Nanobody design against an Escherichia coli HNH endonuclease signature motif containing protein

Target sequence: MKKRIREAFEYQNGQLIWKYRPASHFKSPHAWKSTNSRMAGKPAGKVKADGYVTICLDGKNQYVHRLVWEYHFGDIPAGMEIDHINHNRADNRIENLRLVTRAENAKNLAQRSPTKRNGGQLERIKKALAGTNHR

Starting nanobody, numbered sequentially along the chain: EVQLVESGGGLVQAGGSLRLFCAASGFTVSDNLMAWLRQAPGKRREWVALILPSGSTYYADSVKDRFTISRDNAKNTVSLQMNSLKPEDTAIYFCARLGSSYRILWGQGTQVTVSS

All structures and binding outcomes here are computed predictions, with no affinity measurements behind them.

1. The replacement S30R, in the nanobody's CDR1, underperformed the starting design in silico by a wide margin. S30 had made no lasting contact with the target, and with arginine there the model could no longer place the nanobody reliably. The contacts did not explain this. One possibility is that added positive charge was unwelcome beside the binder's D31, which formed a salt bridge with target K2. The starting design remained the template, the best design so far and the basis for the next step.

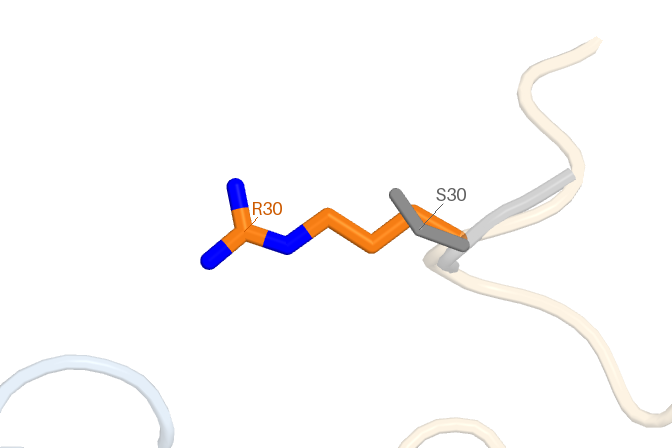
S30R laid onto the earlier pose, with the old side chain in gray and the new one in orange; target residues, blue in these close-ups, are too distant to be drawn here. Only one of the repeated predictions is pictured each time, with dashes for its possible hydrogen bonds; the discussion ignores those that don't recur across predictions.

2. S54D, in CDR2, was predicted to impair binding severely. The serine had rested against target Y71 and H72, hydrogen bonding to H72 both backbone to backbone and through a further link. The aspartate variant had no dependable binding pose. A snug polar site like this probably had little room for a larger, charged side chain, and the template kept S54.

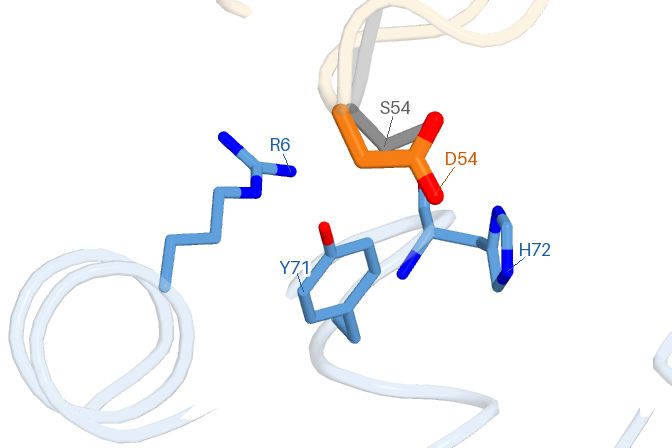
S54D laid onto the earlier pose, with target R6, Y71 and H72.

3. L50F in CDR2, combined with S100T and Y102L in CDR3, outperformed the template in silico. L50 had only grazed I125, K126 and L129 on the helix near the target's C-terminus, whereas the larger phenylalanine lay firmly against them. T100 brushed target Q121, where serine had made no stable contact. L102 stayed against target A128 but gave up the tyrosine's hydrogen bond to Q121 and its packing on R124 and I125.

Elsewhere, binder R44 met target N133 and binder L52 left target L122, while binder P53 lost its backbone hydrogen bond to target R6 and settled against H72. Fuller coverage of the hydrophobic helix face by F50 is a plausible reason for the gain, though no replacement was tested alone. All three entered the template.

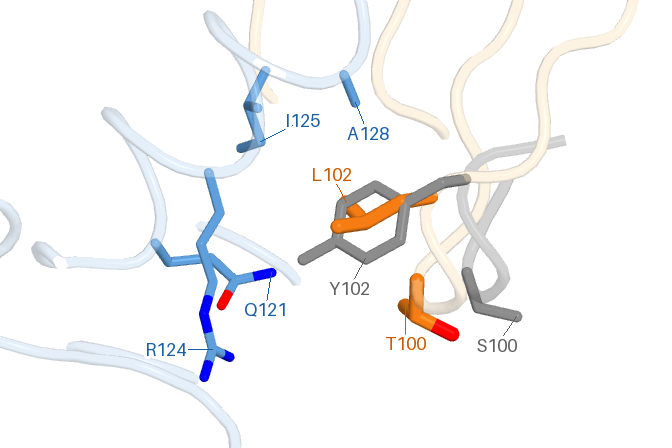
Y102L and S100T, with target Q121, R124, I125 and A128.

4. With S56A in CDR2, predicted binding improved. Serine and alanine both made only glancing contact with target H72, and the binder's L102 and W106 lost their packing on target A128 and T132, respectively. The contacts therefore gave no clear reason for the gain, although the serine hydroxyl was apparently dispensable. A56 was carried forward.

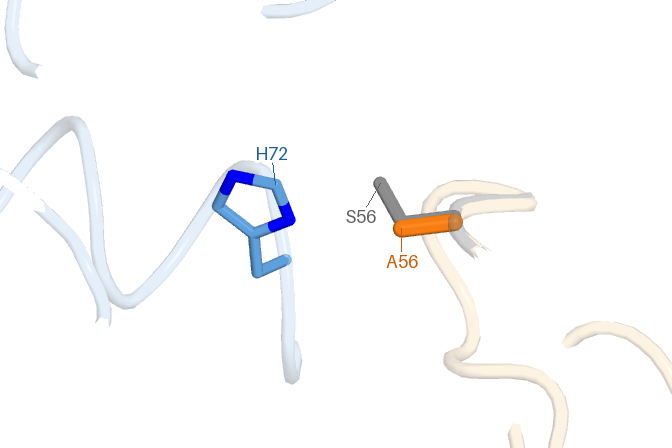
S56A, with target H72.

5. Y58H in CDR2, together with T100M and I104M in CDR3, underperformed the template in silico. H58 lay against target L122 as the tyrosine had, and M104 took over the isoleucine's contact with target L129. M100 reached farther than threonine, packing against target W69 and P77 where T100 had merely skimmed P77 and Q121. That added contact did not make a better design. The more polar histidine or the flexible methionines may have carried a cost, but their effects could not be separated, and none was kept.

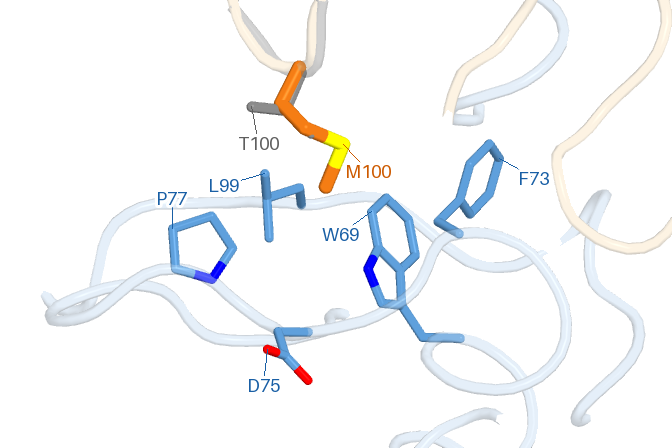
T100M, with target W69, F73, D75, P77 and L99.

6. The set F50L, A56S and L98M was predicted to impair binding. Back at leucine, position 50 again scarcely reached target I125, K126 and L129, while S56 remained at the fringe of H72. In CDR3, M98 kept the leucine's contacts with target I125 and L129 and added A128. The binder's L52, L102 and W106 also regained their packing on target L122, A128 and T132, respectively. Since this step undid the favorable S56A and loosened the fit at position 50, the decline could not be pinned on methionine. The template stayed as it was.

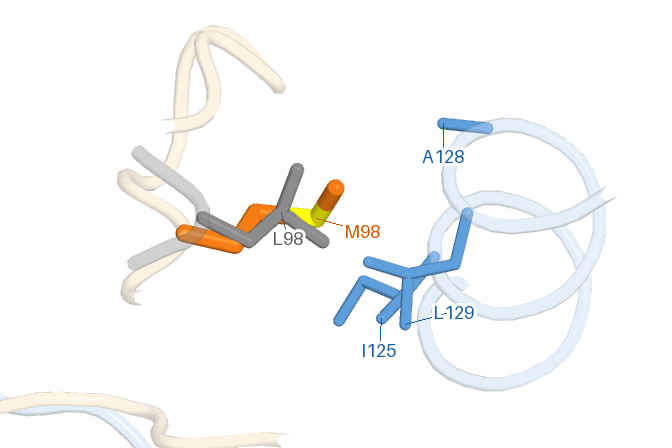
L98M, with target I125, A128 and L129.

7. L33V, in CDR1, performed about as well as the template in silico. Leucine had leaned on target I125, while the shorter, branched valine leaned on target F73, and binder L52 recovered its contact with target L122. Exchanging one hydrophobic partner for another seems to have been an even trade, and the replacement was not adopted at this step.

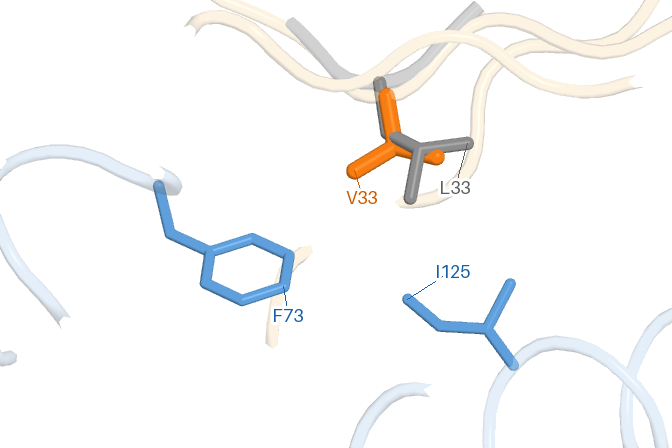
L33V, with target F73 and I125.

8. S54T sharply impaired predicted binding. Threonine retains serine's hydroxyl and adds only a methyl group, yet no reliable pose emerged to preserve the serine's fit against target Y71 and H72. Together with the aspartate result, this suggested a site sensitive to size and backbone geometry, where offering a hydrogen-bonding group was not enough. S54 stayed.

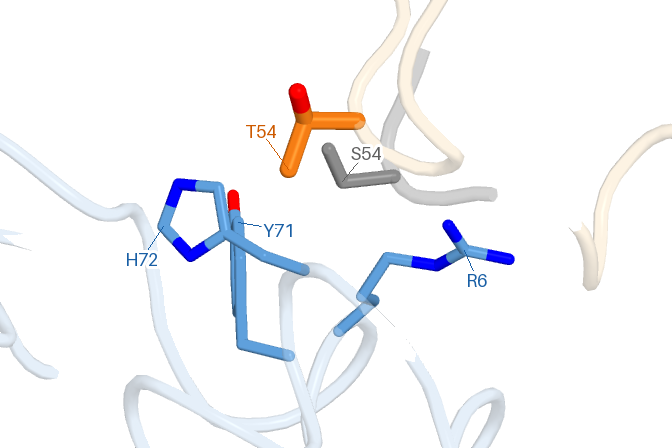
S54T, with target R6, Y71 and H72.

9. D31G, Y58N and L98F, spread across the three CDRs, fell far below the template in silico. Glycine removed the charge that had paired with target K2, asparagine removed the ring that had covered target L122, and phenylalanine put a rigid ring where leucine had fitted against target I125 and L129. The model found no convincing arrangement for the complex. Any of these changes could have been responsible, and all were discarded.

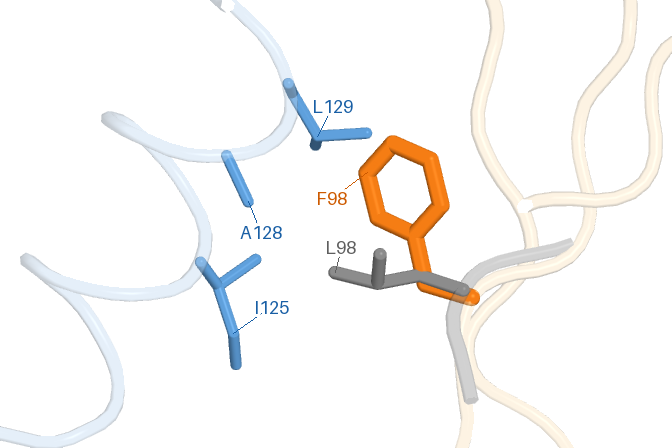
L98F laid onto the earlier pose, with target I125, A128 and L129.

10. I104P, in CDR3, left predicted binding essentially unchanged. The isoleucine's packing on target L129 gave way to a light touch between proline and target A128, and binder L98 also picked up A128. Position 104 thus appeared to contribute little through direct packing, or else proline's restraint on the loop made up for the loss. The template kept isoleucine at this step.

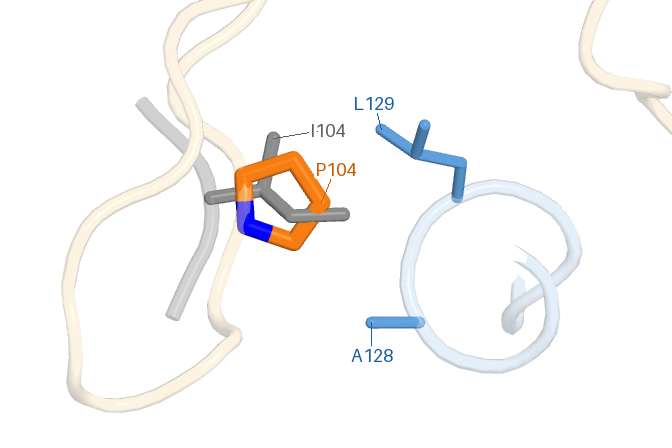
I104P, with target A128 and L129.

11. A35L, F50E and L102Y together underperformed in silico, and the nanobody docked in a different pose. In the template, A35 in CDR1 had sat against target L129, F50 had covered I125, K126 and L129, and L102 had lightly touched the same helix. Now L35 just brushed target M80 and T101, and E50 packed against and hydrogen bonded to T101. Y102 lay on target F73, I94 and E95, with a backbone hydrogen bond to L97.

Extra bulk at 35 and a charge at 50 probably suited the hydrophobic helix face poorly. Tyrosine at 102 had been compatible with the original pose in the starting design, making it a less likely cause of the move. None of these replacements was retained.

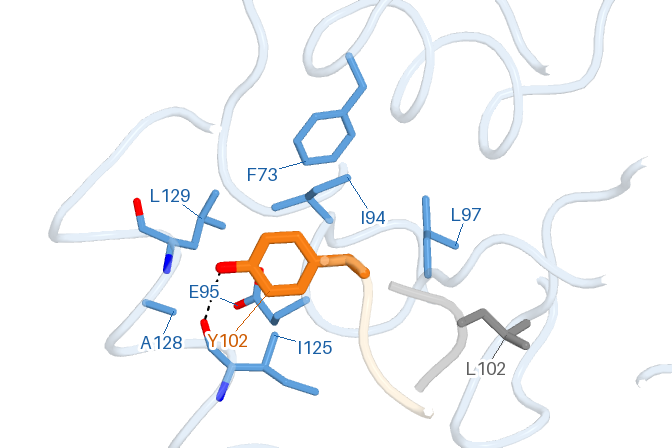
L102Y, with the old binder laid onto the new pose and target F73, I94, E95, L97, I125, A128 and L129 drawn.

12. A large loss of predicted binding followed L52R, S54G and L98N, and no pose could be assigned with confidence. Binder L52 had packed against target H72 and F73, and binder L98 against target I125 and L129, so charged or polar groups replaced hydrophobic ones on both sides of the site. Glycine also removed the serine side chain beside target Y71 and H72 and would have loosened the backbone there. Each change was a plausible liability, but none was isolated. The template was unchanged.

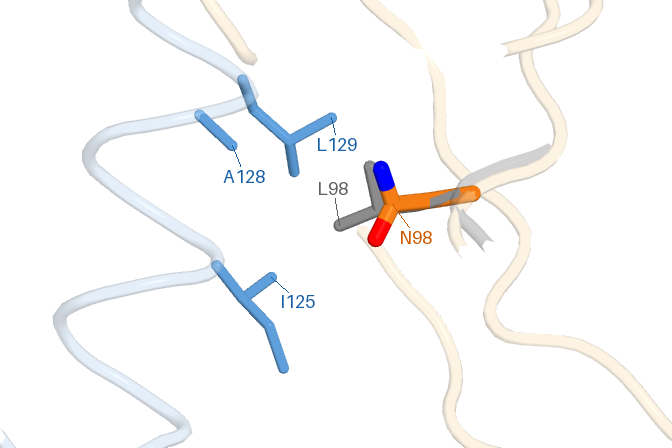
L98N laid onto the earlier pose, with target I125, A128 and L129.

13. L33V, L98I and I104P in combination outperformed the template in silico. V33 now bridged target F73 and I125, where leucine had packed only on I125. I98 held on to target L129 but released I125, and P104 traded packing on L129 for faint contact with A128 and T132. Around them, binder F50 shifted from target L129 toward L122, binder L52 also reached L122, and binder T100 settled on target L99.

L33V and I104P had each been neutral alone on the same template, so the gain presumably came from L98I or from the way the replacements fitted together. This variant became the template.

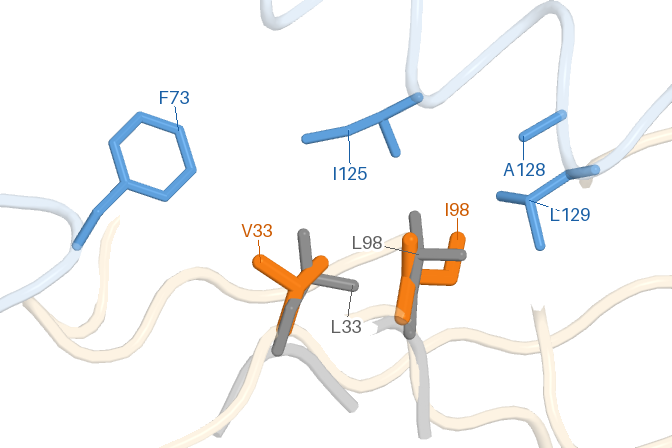
L98I and L33V, with target F73, I125, A128 and L129.

14. F50D, T100N and L102M were predicted to impair binding greatly, and the pose changed. F50 had covered target L122, I125 and K126, whereas D50 packed against and hydrogen bonded to target T101, uncomfortably near the like charge of target E104. N100 only grazed target R98, replacing threonine's packing on L99. M102 lay on target I94 and E95, away from the leucine's partners R124 and I125. As in step 11, a variant with an acid at position 50 had moved to another site, suggesting that the helix face needed a hydrophobic partner there, though other replacements accompanied the acid both times. The set was dropped.

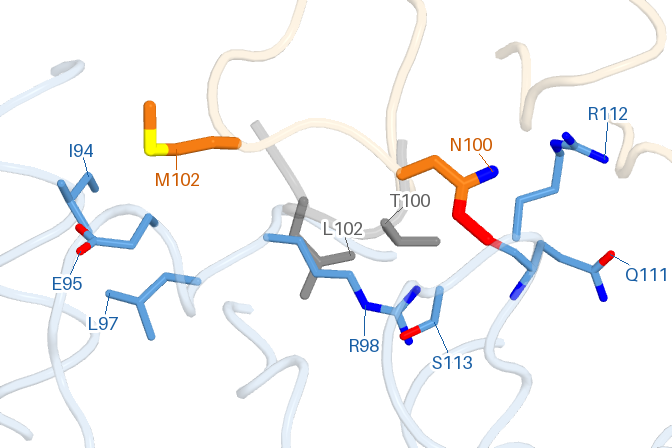
L102M and T100N, with the old binder laid onto the new pose and target I94, E95, L97, R98, Q111, R112 and S113 drawn.

15. P53S, in CDR2, made no appreciable difference in silico. Proline had packed against target H72 and F73. Serine stayed against F73, hydrogen bonded to target K2 and R6, and used its backbone to bond with R6 and the backbone of H72. These polar contacts may only have offset the cost of shedding water and losing proline's rigidity. P53 was retained.

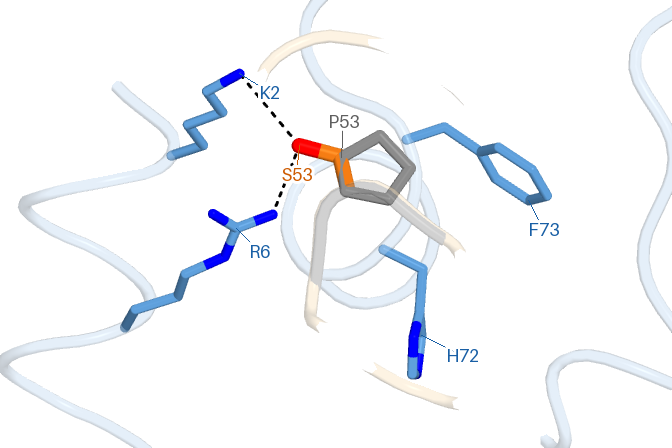
P53S, with target K2, R6, H72 and F73.

The best design overall came from step 13 and carried L33V, L50F, S56A, L98I, S100T, Y102L and I104P. It far outperformed the starting nanobody in silico, and its interface was modelled with confidence.

Final sequence: EVQLVESGGGLVQAGGSLRLFCAASGFTVSDNVMAWLRQAPGKRREWVAFILPSGATYYADSVKDRFTISRDNAKNTVSLQMNSLKPEDTAIYFCARIGTSLRPLWGQGTQVTVSS

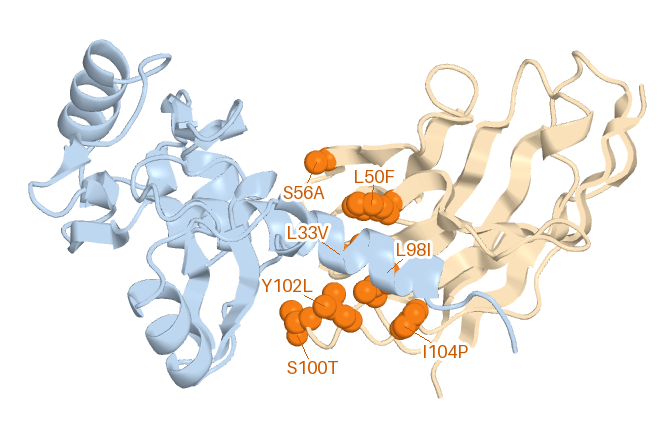
The whole final complex, with the target in pale blue, the binder in pale orange and the side chains that differ from the start as orange spheres.

For this target, the predictions favor hydrophobic coverage of the helix face bearing L122, I125, K126 and L129, along with the neighboring F73. The binder supplied it with an aromatic F50, compact aliphatic side chains at V33, A35 and I98, and support from L52, Y58, L102 and framework residues L37 and W47. Beyond the helix, binder R45 and W106 met target T132, and at the other edge binder T100 rested on target L99.

The predictions also favor a few well-placed polar contacts: serine at binder position 54 against target Y71 and H72, and probably the acidic D31 opposite target K2. Alanine was preferred to serine at binder position 56, while 53 and 104 tolerated change. The clearest replacements to avoid are arginine at 30 and aspartate or threonine at 54. Acids at 50, extra bulk at 35, charge at 52, and aromatic or polar side chains at 98 are also suspect, although they were seen only in combinations.